The target was the cobalamin biosynthesis protein CobW from an unclassified Actinomyces, possibly a single domain of it.

Target sequence: MEHLRPHDTLLLPGLEHPLAQVLLSLRHDATAALARVHPATTQAWGGPQVHGAWTLDLSSSLPFHPGRLRELVADLAGQGVCARGCFWLPSRPGRVCVWELAGGALTVGDAGTWNDVPLREGQEPGEPRCHLVVTGLGNPGVRDRVRWAFERILLRQDELALAMSWIGADDGLGDWFGDR

Starting minibinder sequence: GVHVATLEDAGLTVALDPDDGVAMISSSDLPYPVFFNYRANRFFRPYEDDDNADKIRLRFVEDDDTIRLIITFDNGDEYTAELDADGDLTLYR

Co-folded model of the target and the binder:
């Protein structure tokens, strides 16, 4: 079993592979591990920044605004980063929406209901959230843009009145989740 | 699916998704709709810490084929959103 500690691991692959390729190799094994872990329970791995590597742990209890999410999807995906997590939309508030990004490929999908999310110690059942863990190498402009996009996409409290307008209506994201 | 009912005299609309165990309640007495996870008996986190959640109480009752969400406002007004086995949502005082 491979042990991945940031200061031990990042020193070994630094010359042959960019961090994105190292993350993609770990993604093959980590995809199998993440398939066993519900995306709504993803946590920041907690490793320190080493050789320009960085991690964003982006979270909010507010949902994503559906229109802004579609508009800013490229900014939230960034370039050359890996990401995994979940989000929710006021148009489908009971559904766990998945965000997974590796190798430049974004996967968005539906991972069931918040009530079926496995509980971690100290967590309450059925708590929707937007929570993305994003890892990248260098380029603080990309990191800053991803953070900015996350914050910009979040529904503001003064926009909660809009939530009823999405019930029973097209939220503009049907092509991401399949036919509803 | 999502079921929606409105009681226009009360300015009350309820959307209920029995598959996900979620309700959304819109009322003329609230500044914005609230989301409730009735399986967990909890408002969504942003509303649970919100003064708005203190203006409304929700109680979930389920028997056999019928789901009832009892909605009580601070002024004592009480409403029931009832989803029957045929999938009909009725909202009544």
């Amino acid at each position: 079993m491979e042990h991945l500690r940031p200061h031990d691991t990042l020193l070994l692959p630094g010359l042959e592979h960019p961090l994105a390729q190292v993350l993609l190799s770990l993604r093959h094994d980590a995809t199998a591990a993440l398939a066993r872990v519900h995306p709504a329970t993803t946590q920041a791995w907690g490793g320190p920044q080493v050789h320009g590597a960085w991690t964003l742990d982006l979270s909010s209890s507010l949902p994503f605004h559906p229109g802004r999410l579609r508009e800013l999807v490229a900014d939230l995906a960034g370039q050359g980063v890996c990401a995994r997590g979940c989000f929710w939309l006021p148009s489908r508030p009971g559904r766990v929406c998945v965000w997974e990004l590796a190798g430049g490929a974004l996967t968005v999908g539906d991972a069931g209901t918040w009530n079926d999310v496995p509980l971690r110690e100290g967590q309450e059942p059925g708590e929707p959230r937007c929570h993305l863990v994003v890892t990248g190498l260098g380029n603080p402009g990309v990191r800053d843009r991803v953070r900015w996009a996350f914050e910009r996409i979040l529904l503001r409290q003064d926009e909660l009145a809009l939530a009823m307008s999405w019930i029973g209506a097209d939220d503009g994201l049907g092509d991401w989740f399949g036919d509803r | 699916g999502v079921h929606v009912a409105t009681l226009e005299d009360a300015g009350l609309t309820v959307a209920l998704d029995p598959d996900d165990g979620v309700a959304m309640i819109s009322s003329s007495d609230l500044p914005y709709p609230v989301f409730f996870n009735y399986r967990a008996n909890r408002f969504f986190r942003p509303y649970e810490d919100d003064d708005n959640a203190d203006k409304i109480r929700l109680r979930f009752v389920e028997d056999d084929d019928t789901i009832r969400l009892i909605i009580t406002f601070d002024n004592g007004d009480e409403y029931t959103a009832e989803l029957d086995a045929d999938g009909d949502l009725t909202l009544y005082r």

All structures and binding outcomes here were predicted from models of the binder on its target, and none was measured.

The first candidate combined N52D and K55R, a pair computed to be unfavorable. Both positions lay in the binder's first helix and made no lasting contact with the target, before or after. Elsewhere, binder F35 lost target A163 and binder F44 lost target P93, while other contacts formed. Nothing at the changed positions explained the decline.

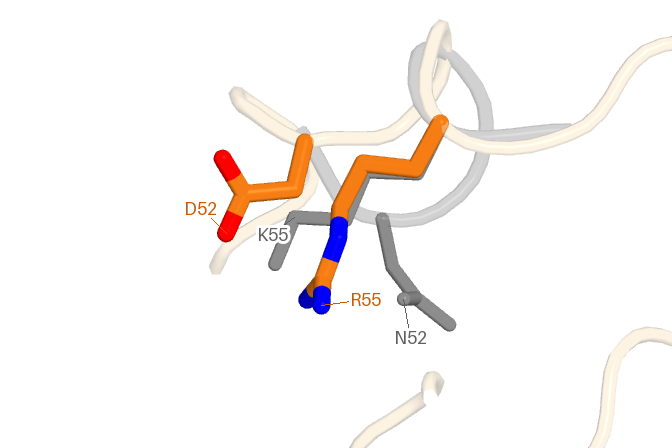
N52D and K55R, with old side chains in gray and new ones in orange; target residues, blue in these close-ups, are too distant to appear here. Here and below, any dashes link polar atoms that lie close in one sampled model; the text counts only contacts that most of the models share.

D20E with Y47R was also computed to be unfavorable. In the parent sequence, loop residue D20 lay against target G94, formed a salt bridge with target R95 and made a backbone hydrogen bond to target N115, while binder Y47 rested on target L160. The candidate bound in a different pose, with E20 hydrogen bonding to target H51 and R47 grazing target Q43 and W45. A longer acid, or a charge placed against leucine, may have unsettled the original arrangement.

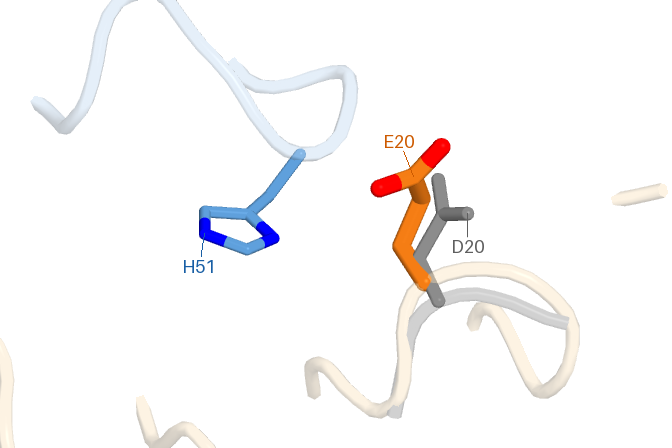
D20E, shown with target H51.

For F44N with R45K, the computed effect was strongly unfavorable, and no reliable pose emerged. These neighboring loop residues had done different jobs: F44 packed against target W88, P93 and P128, and R45 touched target S61 and paired with target E127. Lysine preserved the charge, so the likelier cause was the small, polar asparagine facing a patch of nonpolar rings.

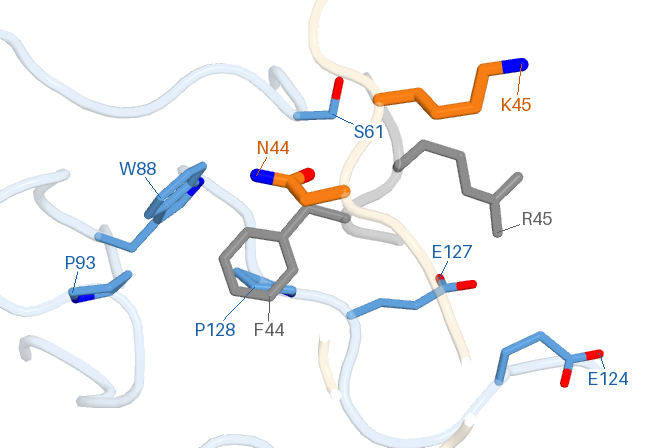
F44N and R45K, shown with target S61, W88, P93, E127 and P128.

Pairing F35Y with R45K was computed to be favorable. On the binder's fourth strand, Y35 kept phenylalanine's packing against target W88, P90, P93 and A163, and added a hydrogen bond to the backbone of target P90. K45 retained arginine's contacts, although binder R42 lost its salt bridge to target E127. The new hydroxyl plausibly helped by satisfying a backbone group without giving up the ring, but its effect was not isolated. This candidate became the parent sequence.

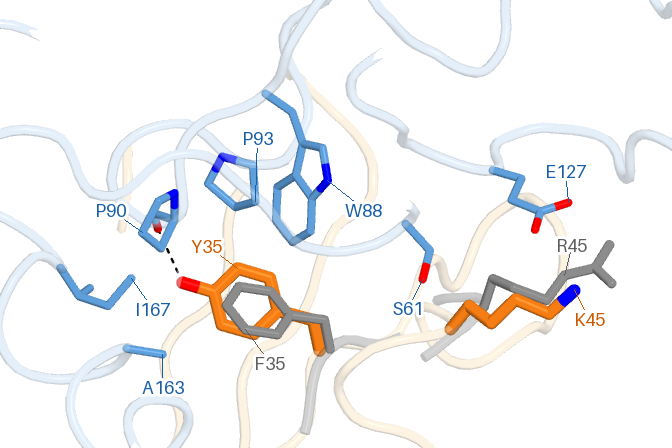
F35Y and R45K, shown with target S61, W88, P90, P93, E127 and A163.

R39D, F44I and E82V together were computed to be strongly favorable. Binder loop residue R39 had only brushed target N115, whereas D39 hydrogen bonded to it. I44 kept the nonpolar packing against target W88 and P128 but gave up P93. Position 82, on the eighth strand, stayed clear of the target. Elsewhere, binder V2 gained target I167 and G168 and binder P33 gained target S165, while binder T13 and S26 left target M164. The binder may have settled into a better fit, though no single change could be credited. All three were carried forward.

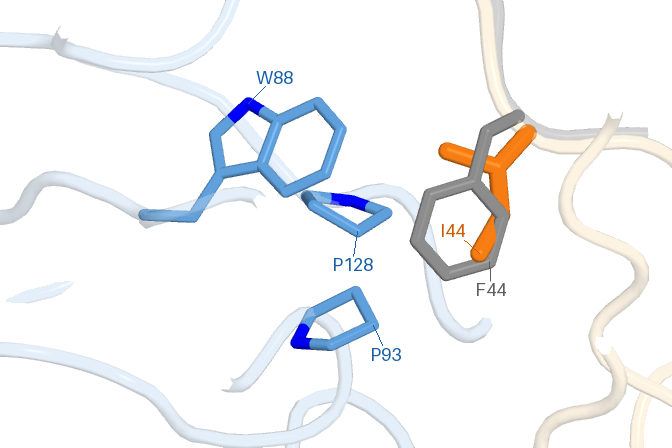
F44I, shown with target W88, P93 and P128.

The next candidate, T13E with P31D, was computed to be strongly unfavorable. On the second strand, T13 had no lasting target contact, but E13 pressed against target M164. In the loop, D31 lost proline's light touch on target A161. Binder Y35 also lost the packing and backbone hydrogen bond it had by then established with target M164. A carboxylate beside methionine was probably a poor match, and removing proline may have loosened the loop.

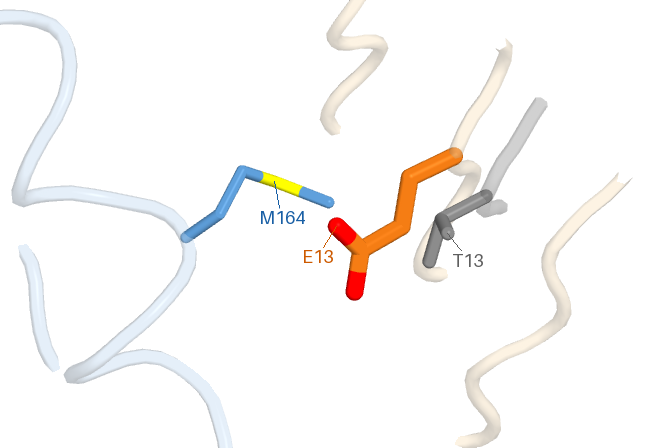
T13E, shown with target M164.

D20S and R42Q gave a strongly unfavorable computed result, with no dependable pose. In the parent sequence, D20 paired with target R95, and R42, on the fifth strand, paired with target E124. Serine and glutamine can form hydrogen bonds but carry no charge, so the loss of these salt bridges was a reasonable explanation.

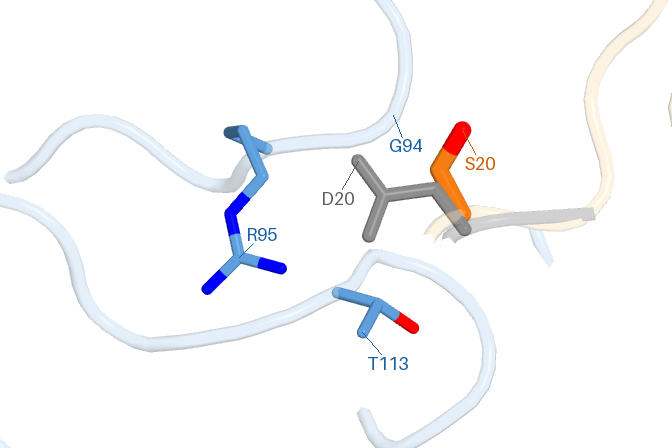
D20S, shown with target G94, R95 and T113.

A15G with Y35D was likewise computed to be highly unfavorable, and the binder could not be placed with confidence. A15, on the second strand, had only skimmed target I167. Y35 had packed against target W88, P90, P93 and M164 and hydrogen bonded to the backbones of P90 and M164. Aspartate would put a short, charged group in this largely nonpolar site, and glycine may have weakened its strand.

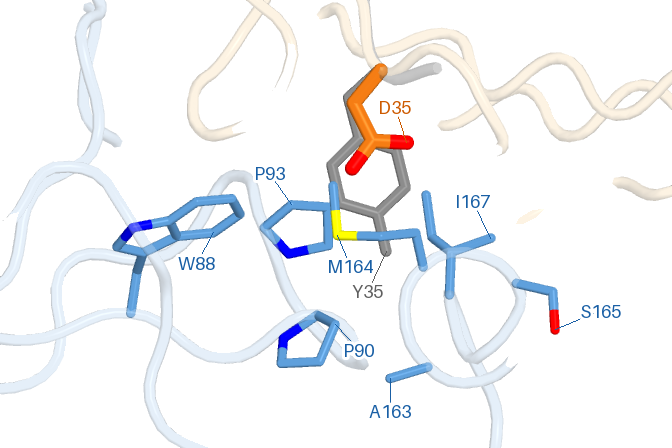
Y35D, shown with target W88, P90, P93 and M164.

When V22M was combined with P33Y, the computed outcome was strongly unfavorable, again without a reliable pose. V22, on the third strand, had lightly touched target P93, G94 and I167, and loop residue P33 had fitted against target A161, M164 and S165. Both replacements were larger and may have crowded the interface, while tyrosine also lacked proline's backbone rigidity.

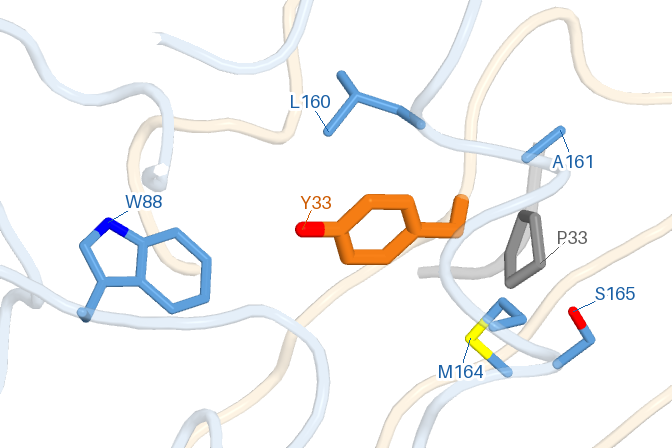
P33Y, shown with target A161, M164 and S165.

Y32P with Y35F was computed to be very unfavorable. Loop residue Y32 had covered target L160 and A161, but P32 reached only L160. F35 lost tyrosine's hydrogen bonds and its packing on target W88, P90 and M164, lying instead against target P93, A163 and I167. This was consistent with the hydroxyl holding the ring in place, although proline at 32 could also have contributed.

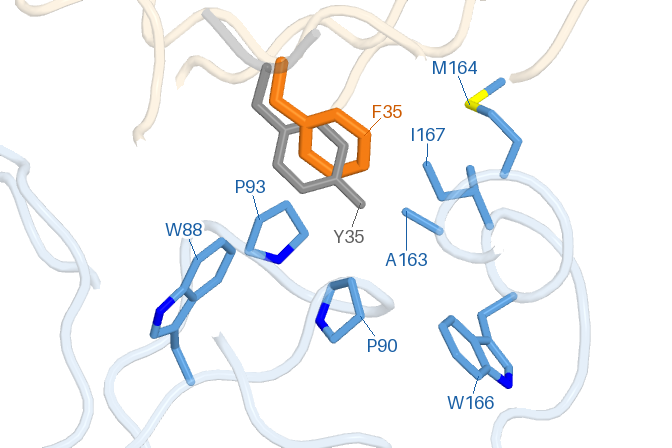
Y35F, shown with target W88, P90, P93, A163, M164 and I167.

The loop changes Y47L and E48P were computed to be favorable. Neither position held a steady target contact in the parent sequence. L47 now packed against target L62, Q157 and L160, and P48 grazed target S61. Neighboring binder P46 gained backbone hydrogen bonds with target S61 and L62, while binder D20 and D39 lost theirs to target N115. Leucine probably suited the leucine-lined patch, and proline may have steadied the loop. This candidate became the new parent sequence.

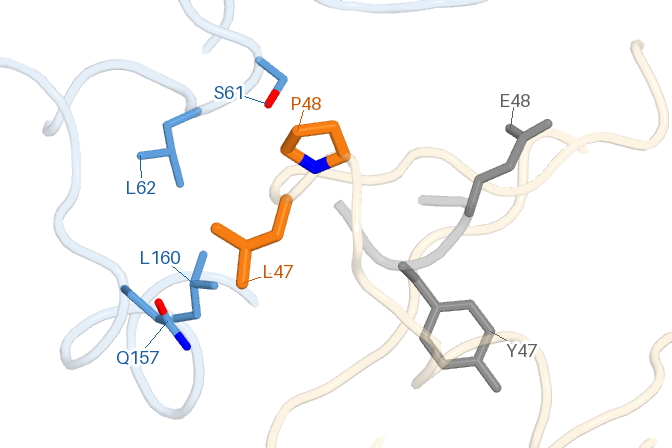
Y47L and E48P, shown with target S61, L62, Q157 and L160.

A strongly unfavorable result was computed for Y32F with I44R, and the pose became uncertain. Y32 had packed on target L160, A161 and M164, which phenylalanine could in principle also do. The more suspect change was I44R, which brought a long, charged side chain to the spot where isoleucine had met target W88 and P128.

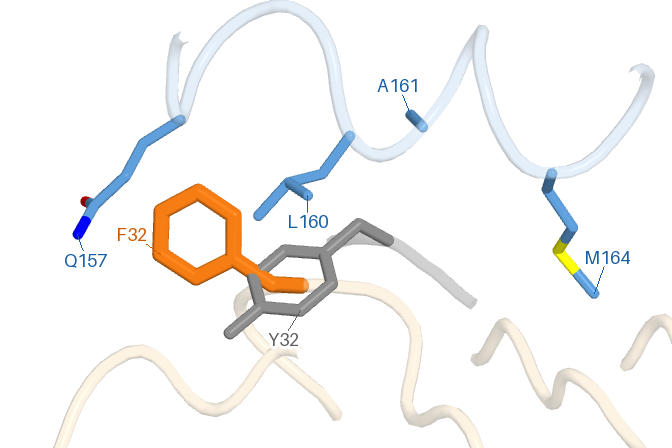
Y32F, shown with target Q157, L160, A161 and M164.

V2I with R42M was computed to be strongly unfavorable as well. Near the binder's N-terminus, I2 kept valine's contacts with target I167 and G168. M42 lay against target G126 and E127 but could not replace arginine's salt bridge to target E124, and binder Y32 lost target A161 and M164. As with R42Q, the missing positive charge was a plausible cause.

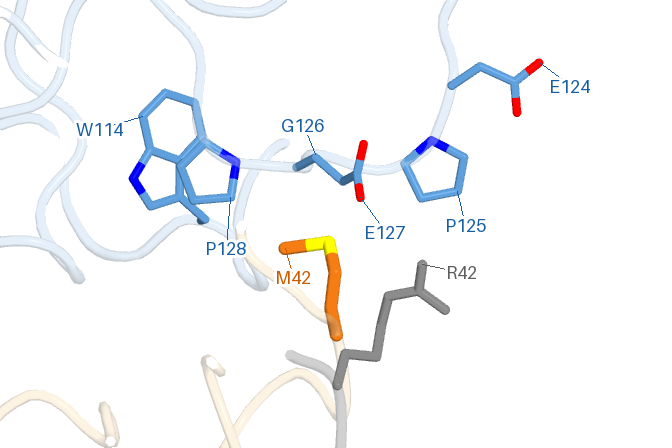
R42M, shown with target E124, G126 and E127.

The candidate carrying Y32G, N37F and P46Q was computed to be highly unfavorable and had no trustworthy pose. Glycine removed the ring that had covered target L160, A161 and M164. Phenylalanine could not make the hydrogen bond from N37, on the fourth strand, to target N115. Glutamine replaced a proline that had packed on target W88, L160 and M164 and probably shaped the loop for its backbone hydrogen bonds. Any of these could have been responsible.

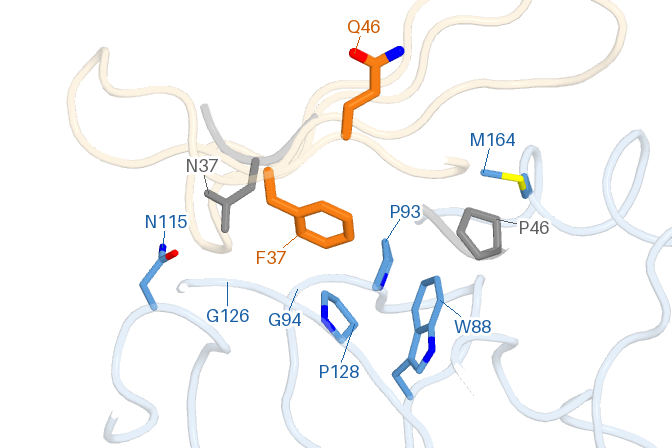
P46Q and N37F, shown with target W88, N115 and M164.

For V34I with I44V, the computed effect was strongly unfavorable, with no reliable placement of the binder. V34, on the fourth strand, had made no lasting target contact, while I44 had packed on target W88 and P128. Valine may have been too short to fill that site, or I34 may have disturbed the binder's own packing. The contacts did not explain so large an effect from such conservative changes.

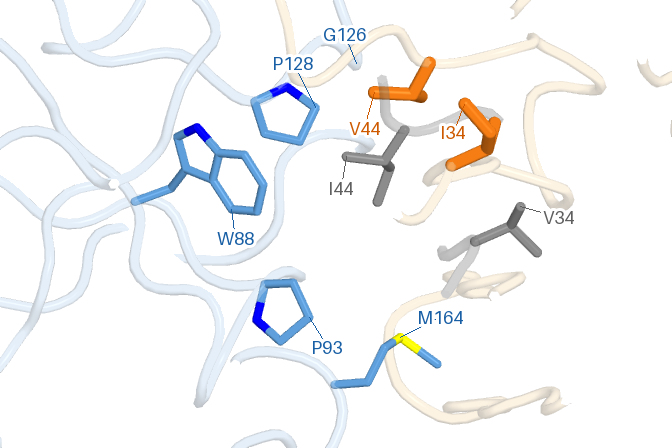
I44V and V34I, shown with target W88, P93 and P128.

The best design overall carried F35Y, R39D, F44I, R45K, Y47L, E48P and E82V. Its predicted binding was far more favorable than that of the starting design, and its interface was modeled with confidence.

Final sequence: GVHVATLEDAGLTVALDPDDGVAMISSSDLPYPVYFNYDANRFIKPLPDDDNADKIRLRFVEDDDTIRLIITFDNGDEYTAVLDADGDLTLYR

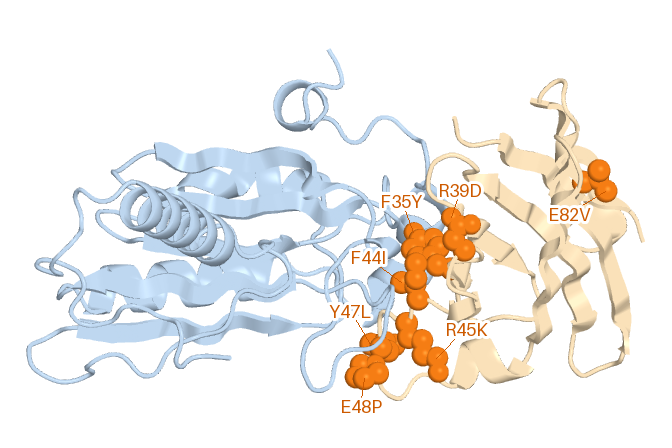
The final complex, with the target in pale blue, the binder in pale orange and side chains that differ from the start as orange spheres.

Against this target, the predictions favored close nonpolar packing supported by well-placed polar groups, though every lesson came from changes made in combination. Binder position 35 did best as tyrosine, with its ring on target W88, P90, P93 and M164 and hydrogen bonds to the target backbone. Position 44 suited a sizable hydrophobic residue, isoleucine in the best design, against target W88 and P128. Binder Y32, P33, P46 and L47 together covered the target surface around L160, A161 and M164, with P46 also bonding to target S61 and L62 through its backbone. Binder V2 and M24 supplied nonpolar contact with target I167.

The favored polar partners were aspartate at binder position 20 for target R95, arginine at 42 for target E124, and asparagine at 37 for target N115. The predictions argued against neutralizing those salt bridges, bringing charge against target M164 or the W88 patch, putting a small or polar residue at binder position 44, and replacing the binder's prolines at 33 and 46.